Scientist: The target is a tetratricopeptide repeat protein from Streptomyces, possibly a single domain of it: HQQTLTDCERVLGPDHPDTLTSCNNLANALDALGRHQEAADLNQQTLTDRERVLGPDHPDTLNSRDCLAVALDALGRHQEAADLHQQTLTDCERVLGPDHPDTLTSCNNLANAL

The starting design is an 84-residue minibinder: SPFFKRIVKIMLDVLEELLEEMGDDDGDLVADLKSFLKELEAFSDGFDEFDKEFNSKDGPKLFRKFLKEFEKLMRIVQRRRRRR

Folding the sequences together gives this model.
């Protein structure tokens, strides 16, 4: 019951899942424009918010981890990015299964970072 | 909310940087970006004076509308950069 009230506050307040999706898209646009540090900062914030609102194993939360890793790779932090992508792929396979679209996306993201 | 203010500031900074970089060849896109920038600046100016209005039912919806429009404009910008 406490969890249900918290979920209602998340859905109705400024942490609305659609808002977090839009912030994810903004971070992707920042990366495409070469503003990689800003993208990494926004991806980290979105990841933190998604972990709180949706939980650490939610597919959108796992997607934010991959997006953060992409931004880290663009900043030259290649080992950190590869480690984060690998951890995310492992979690996607465990939670969603190897054939889930998000797992396949994570696999592709890891391959591109290597 | 500090989160919304930060996101709006990021969008404003990107729009201003893009407008400084763009030339005459991008005339229609420049007009669209300038129009969006003016609307976003007005929305941003309202944060401190209209905090209760932003915390009203429409604030988060309007914020998401701005983010969606920004995404559309950035797709157009990204296409033009690929051609260059």
């Amino acid at each position: 019951h406490q969890q249900t009230l918290t979920d209602c506050e998340r859905v109705l307040g400024p942490d609305h899942p659609d808002t977090l999706t839009s912030c994810n898209n903004l971070a992707n646009a920042l990366d495409a424009l070469g503003r990689h540090q800003e993208a990494a900062d926004l991806n980290q914030q979105t990841l933190t918010d998604r972990e709180r609102v949706l939980g650490p194993d939610h597919p959108d939360t796992l997607n934010s981890r991959d997006c953060l890793a992409v931004a880290l790779d663009a900043l030259g932090r290649h080992q950190e990015a590869a480690d984060l992508h690998q951890q995310t792929l492992t979690d996607c396979e465990r939670v969603l299964g190897p054939d889930h679209p998000d797992t396949l996306t994570s696999c592709n993201n890891l391959a591109n970072a290597l | 909310s500090p989160f919304f203010k930060r996101i709006v500031k990021i969008m404003l900074d990107v729009l201003e940087e893009l407008l400084e970089e763009m030339g005459d060849d991008d005339g229609d896109l420049v007009a669209d970006l300038k129009s969006f920038l003016k609307e976003l600046e007005a929305f941003s100016d309202g944060f401190d004076e209209f905090d209760k209005e932003f915390n009203s039912k429409d604030g988060p919806k309007l914020f998401r509308k701005f983010l969606k429009e920004f995404e559309k404009l950035m797709r157009i910008v990204q296409r033009r950069r690929r051609r260059r």

Colleague: Every structure and every effect on binding we discuss is computed, not measured.

Scientist: What does R6N+I7A do to the starting design?

Colleague: It is predicted to weaken binding. In the binder's first helix, I7 rests against target L26, while R6 only grazes target D41, L42 and Q45. The mutant has no reliable placement. Alanine would give up much of that hydrophobic contact, but either mutation could be responsible. The starting design remains the parent, our best so far.

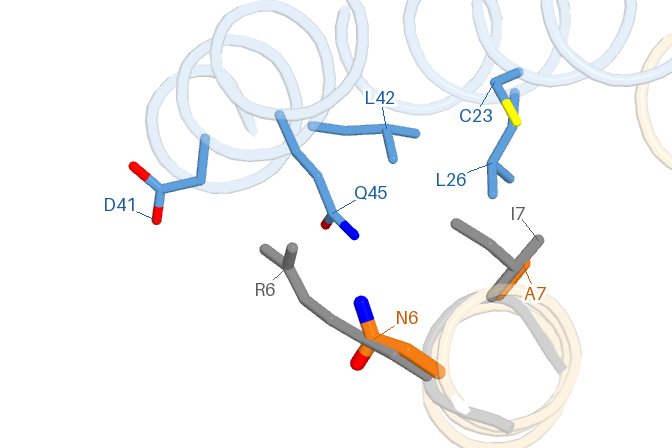
I7A and R6N near target C23, L26, D41, L42 and Q45, with old side chains gray, new ones orange and target residues blue. Dashes in these pictures mark polar contacts in a single prediction; the description keeps to bonds found in a majority of the models.

Scientist: And L67K, in the binder's third helix?

Colleague: Predicted binding is reduced. L67 lies against target S22, and with lysine the binder's position becomes uncertain. This mutation comes alone, so I infer that the site tolerates a charged side chain poorly, perhaps because of the cost of shielding it from water.

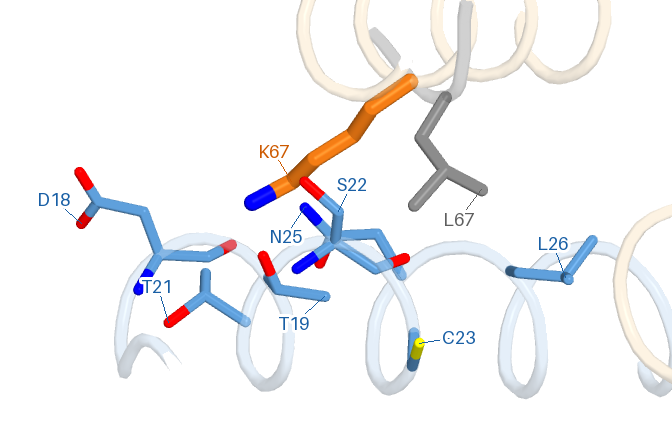
L67K overlaid on the parent's pose, near target D18, T19, S22 and L26.

Scientist: What about F4L+V77M?

Colleague: The pair is predicted to be deleterious. F4, in the first helix, has no consistent target contact, and V77, in the third, just brushes target L33. The mutant cannot be placed with confidence, and such sparse contacts don't explain why.

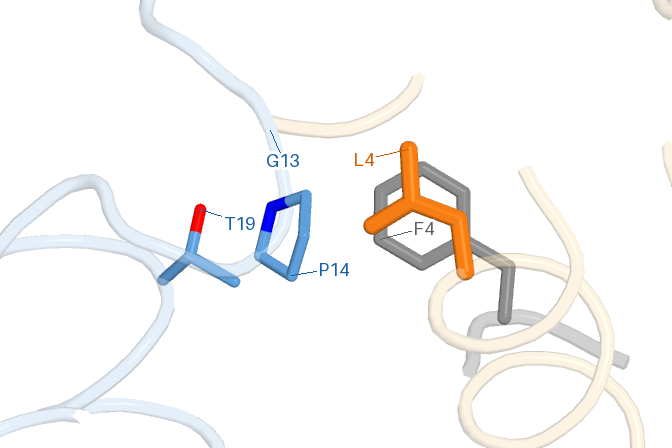
F4L beside target G13, P14 and T19.

Scientist: Suppose we remove a charge from the first helix with E17Q.

Colleague: That is predicted to be neutral. The salt bridge from E17 to target R35 becomes a hydrogen bond, so an uncharged polar partner seems adequate here. Elsewhere, binder V14 trades target R35 for L33, binder R64 gains target H16, and binder Q78 loses target A32. The parent stays.

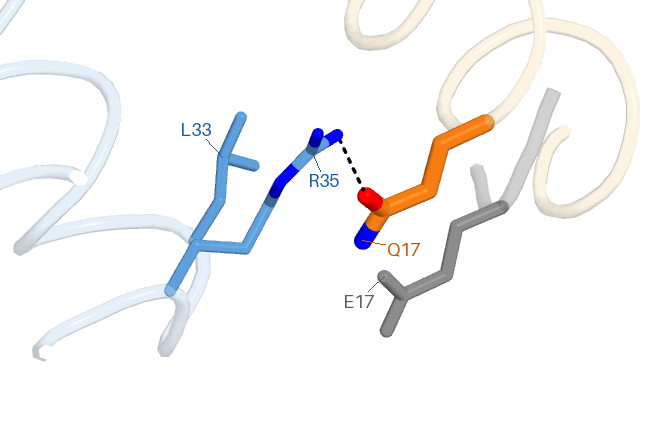
E17Q with target L33 and R35.

Scientist: How does E17D+Q78D compare?

Colleague: Predicted binding is essentially unchanged. Aspartate is shorter than glutamate, yet D17 still forms the salt bridge with target R35. In the third helix, Q78's contact with target A32 dwindles with aspartate, and binder I7 loses target L26. Neither mutation is kept.

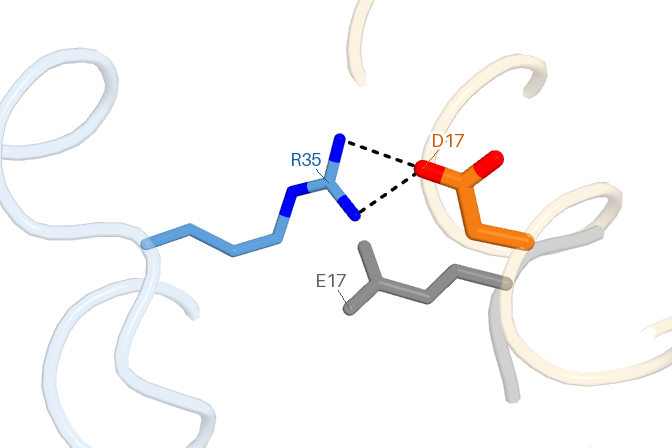
E17D next to target R35.

Scientist: What happens with E17D+F54P+E71D?

Colleague: Predicted affinity increases, and this becomes the parent. D17 preserves the bridge to target R35. In the third helix, D71 still touches target N25 but lacks the hydrogen bond E71 makes to it. Loop position 54 has no lasting target contact as phenylalanine or proline. Proline might stiffen that loop, but the contacts don't account for the gain, and no mutation can be singled out.

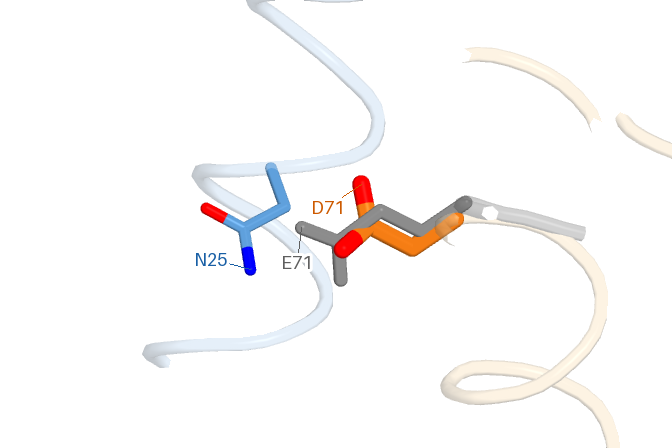
E71D next to target N25.

Scientist: On that parent, what does F63R+R81I do?

Colleague: It is predicted to strengthen binding greatly, and both third-helix mutations carry forward. F63 only skims target T19, whereas R63 lies against target L12. R81 hardly reaches target L33 in the parent, whereas I81 settles against target A32. Binder V14 also gains target L26 and L30, and binder D17 gains target L33, while binder F4, I7 and D71 lose target G13, L26 and N25, respectively. Arginine's long hydrocarbon stem and isoleucine's branched side chain can both cover nonpolar surface, though their contributions can't be separated.

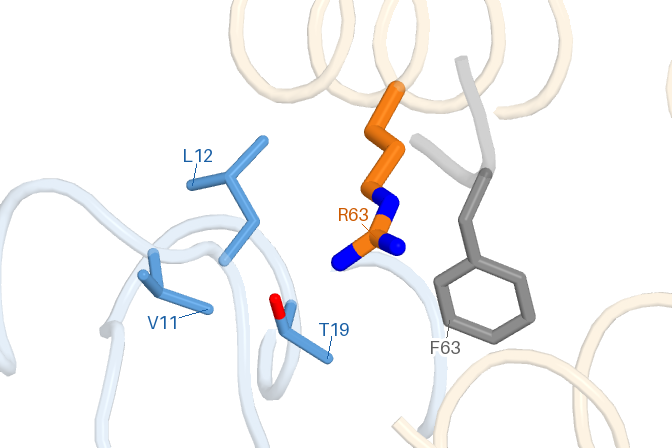
F63R among target V11, L12 and T19.

Scientist: How about D17W+L67M+F70Y?

Colleague: That is predicted to destabilize the complex severely. In the parent, D17 pairs with target R35 and touches L33, L67 covers target T19 and S22, and F70, in the third helix, covers target N25 and L26. No dependable pose emerges for the mutant. Tryptophan cannot make the salt bridge, and tyrosine may push a hydroxyl into a tight space, but any of the three could be at fault.

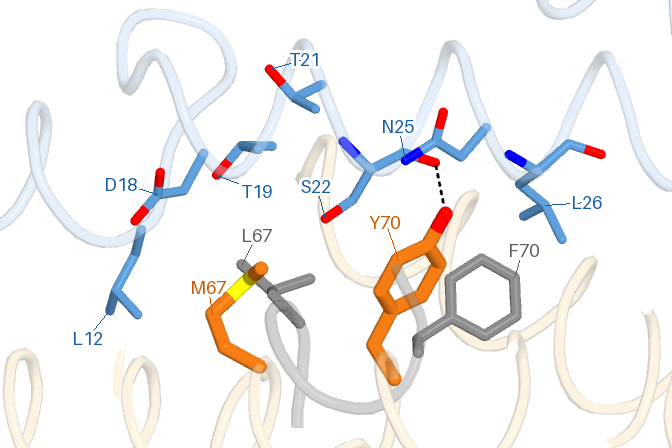
F70Y and L67M near target T19, S22, N25 and L26.

Scientist: And I7V+D13W, both in the first helix?

Colleague: Predicted affinity decreases sharply. In this parent, I7 contacts target C23 and binder D13 forms a salt bridge with target R35. How the mutant sits is unresolved. Valine shortens a hydrophobic side chain and tryptophan replaces a charge with bulk, so both are plausible causes.

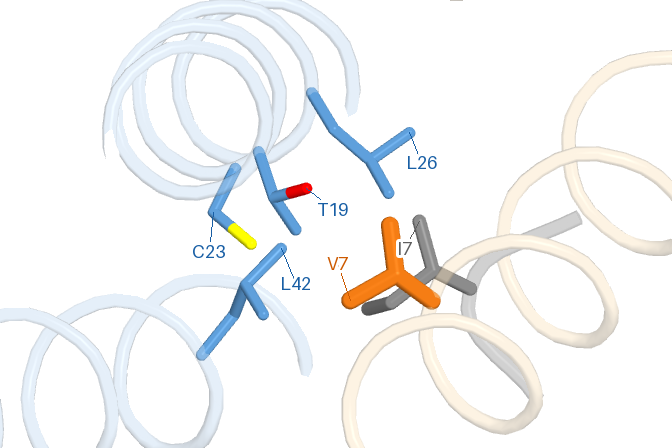
I7V near target T19, C23, L26 and L42.

Scientist: What comes of S56P+L67A?

Colleague: Predicted binding is greatly reduced. Loop residue S56 has no persistent target contact, while L67 sits against target T19 and S22. The mutant finds no convincing docked position. Alanine could leave a gap where leucine fits, although proline might also distort the loop.

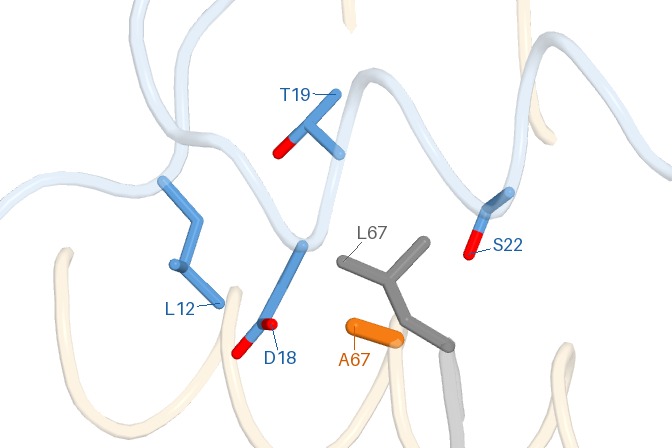
L67A superimposed on the parent's pose, near target L12, D18, T19 and S22.

Scientist: What does F70M do by itself?

Colleague: It is predicted to be beneficial, giving us a new parent. F70 contacts target N25 and L26, while M70 contacts S22 and L26, and the binder shifts. In the first helix, F3 gains target Q45 and F4 gains target G13 and T19. Binder M11 and V14 lose target L26, and V14 also loses L30. The gain belongs to this mutation, probably because a flexible, still hydrophobic side chain lets the helices seat differently than a rigid ring does.

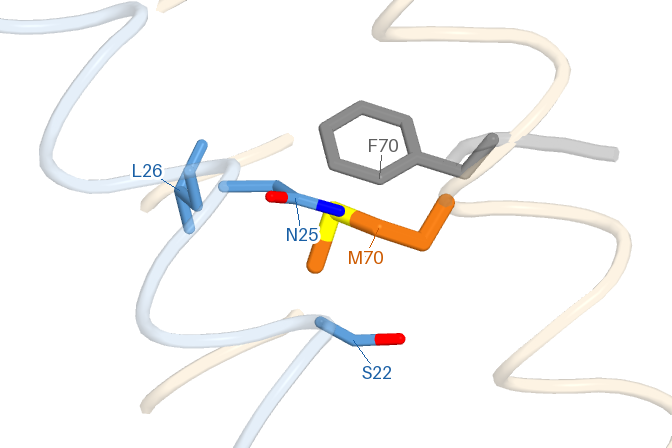
F70M with target S22, N25 and L26.

Scientist: From there, what about D17W+M70Q?

Colleague: It is predicted to weaken binding drastically. The parent has D17 bridging to target R35 and M70 against target S22 and L26, but the mutant's arrangement is uncertain. Glutamine resembles methionine in length, yet its polar amide may suit a leucine neighbor poorly. D17W appears only alongside other mutations, so the blame can't be divided.

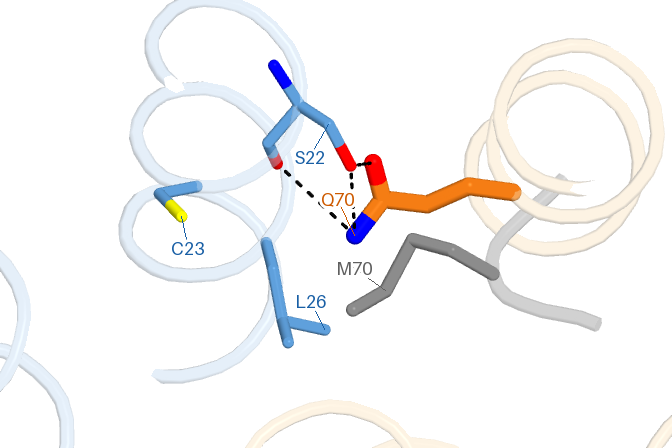
M70Q near target S22, C23 and L26.

Scientist: What is the effect of P60A+R63Q, in the third helix?

Colleague: The pair is predicted to be strongly deleterious. The faint contact of P60 with target L12 becomes an equally faint one between A60 and target V11. R63 lies against target H16 in this parent, whereas Q63 touches target L12 and hydrogen bonds to the backbone of target G13. The binder moves, and its L67 loses target D18. The new hydrogen bond apparently doesn't make up for losing the arginine, the proline or both.

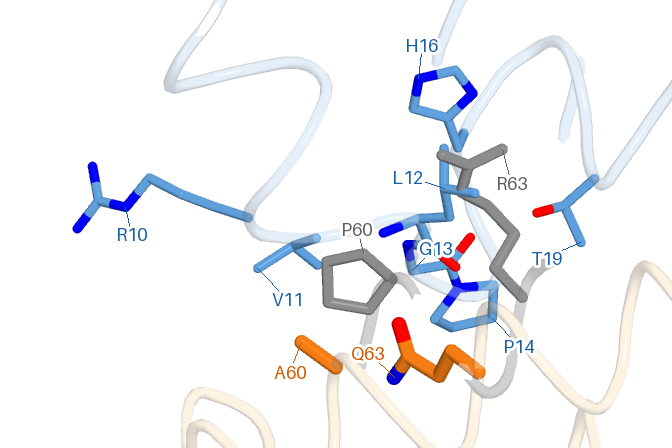
R63Q and P60A near target V11, L12, G13 and H16.

Scientist: And F66S, in the same helix?

Colleague: Predicted affinity decreases steeply. F66 makes only glancing contact with target T19 and S22, yet with serine there is no trustworthy pose. Those contacts seem too slight to explain it. The ring may support the binder's own fold or brace neighboring interface residues, which a small polar side chain would do poorly.

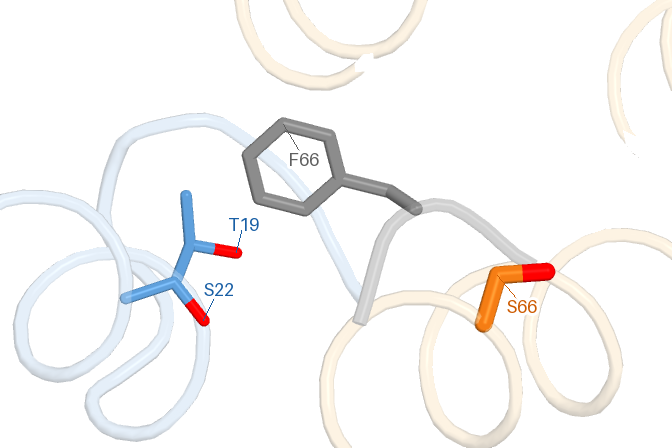
F66S beside target T19 and S22.

Scientist: How does R6N+L67A+M74A fare?

Colleague: Predicted binding is much reduced. N6 loses the slight touch R6 has on target Q45. L67 contacts target D18, while A67 instead has a backbone hydrogen bond with target S22. In the third helix, M74 spans target N25, L26 and A29, but A74 reaches only N25.

The binder shifts, so its I7, M11 and V14 gain target L42, L26 and R35, respectively, while F3 loses target P14 and T19 and F4 loses target G13. Stripping away hydrophobic bulk is a likely cause, though no mutation is isolated.

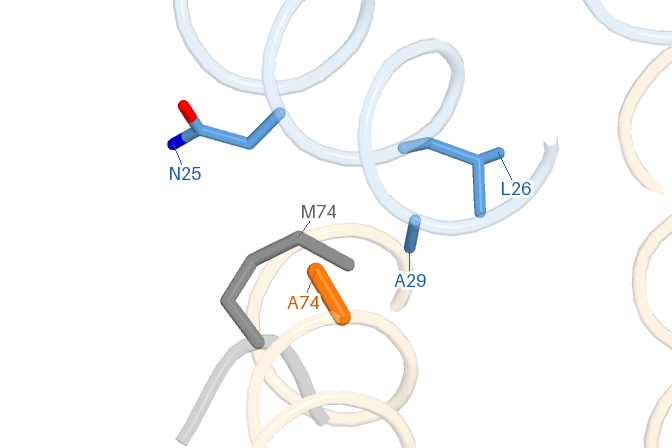
M74A with target N25, L26 and A29.

Scientist: What about F4S+V14D?

Colleague: That is predicted to destabilize the complex substantially. F4 now rests on target G13 and T19, and V14 lightly touches target L30, L33 and R35. The mutant has no well-defined placement. Serine removes the ring, and aspartate brings a charge near leucines, which the nearby arginine may not offset. Either could matter.

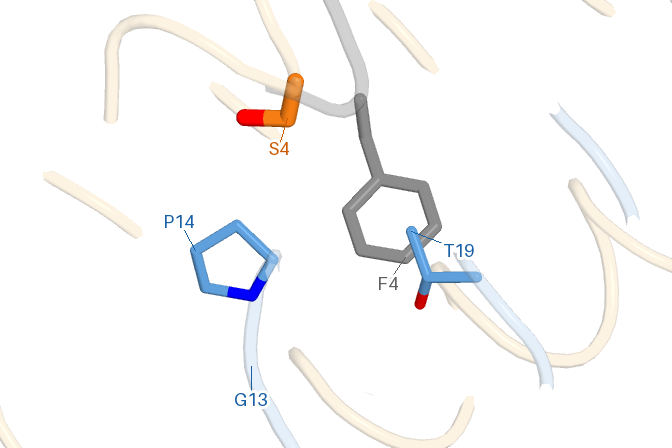
F4S beside target G13, P14 and T19.

Scientist: And R63L+R84L?

Colleague: Predicted affinity decreases by a wide margin. R63's contact with target H16 gives way to one between L63 and target L12. At the binder's tail, R84 grazes target A32, while L84 makes no regular contact. The binder shifts, with its M11, V14 and L67 gaining target L26, L33 and T19, respectively. Added hydrophobic contacts thus don't guarantee improvement. Together with R63Q, this suggests arginine suits position 63, although both designs carry a second mutation.

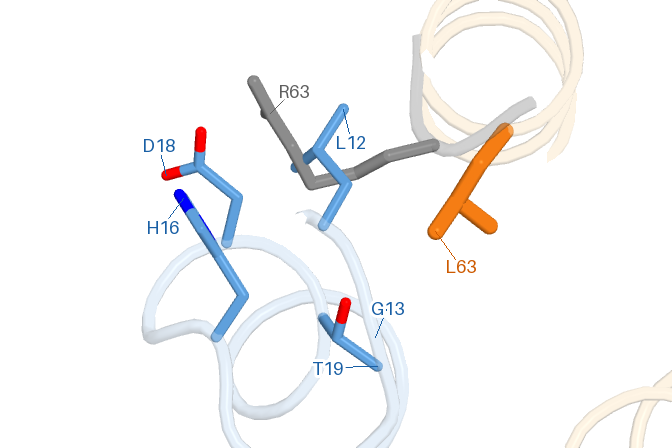
R63L near target L12, G13, H16, D18 and T19.

Scientist: Which design is best overall?

Colleague: The current parent, which carries E17D+F54P+F63R+F70M+E71D+R81I. Its predicted binding is greatly improved over the start, and its modelled interface is confident.

Its sequence is: SPFFKRIVKIMLDVLEDLLEEMGDDDGDLVADLKSFLKELEAFSDGFDEFDKEPNSKDGPKLRRKFLKEMDKLMRIVQRRIRRR

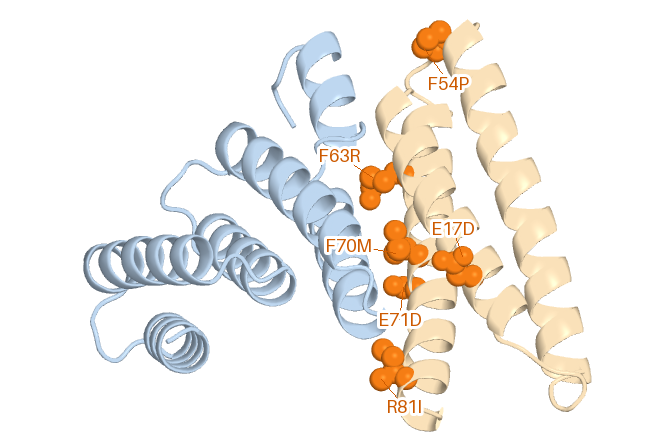
The whole final complex, with the target pale blue, the binder pale orange and side chains that differ from the start as orange spheres.

Scientist: So what does this target want from a binder?

Colleague: The predictions favor two helices presenting mostly hydrophobic side chains. On the first, aromatic F3 covers target P14, T19, C23 and Q45, and F4 covers G13 and T19. Branched I7 meets target C23, and I10 meets L26 and L30. On the third helix, L67 meets target D18, flexible M70 and M74 cover the patch from target S22 through L26 to A29, and V77 and I81 reach target L33 and A32. Methionine over phenylalanine at 70 is the only gain traced to one mutation.

At the edges, the predictions favor arginine at binder position 63, by target H16, and an acidic or polar partner for target R35 at position 17, where aspartate, glutamate and glutamine look comparable. Binder D13 also meets R35 through a backbone hydrogen bond, though it lies near the like charge of target E38.

The clearest things to avoid are lysine at binder position 67 and serine at 66, despite how little F66 touches the target. With less certainty, since these mutations come in combinations, the predictions disfavor smaller side chains at 4, 7, 67 and 74, tryptophan at 13 or 17, aspartate at 14, tyrosine or glutamine at 70, and giving up the arginine at 63.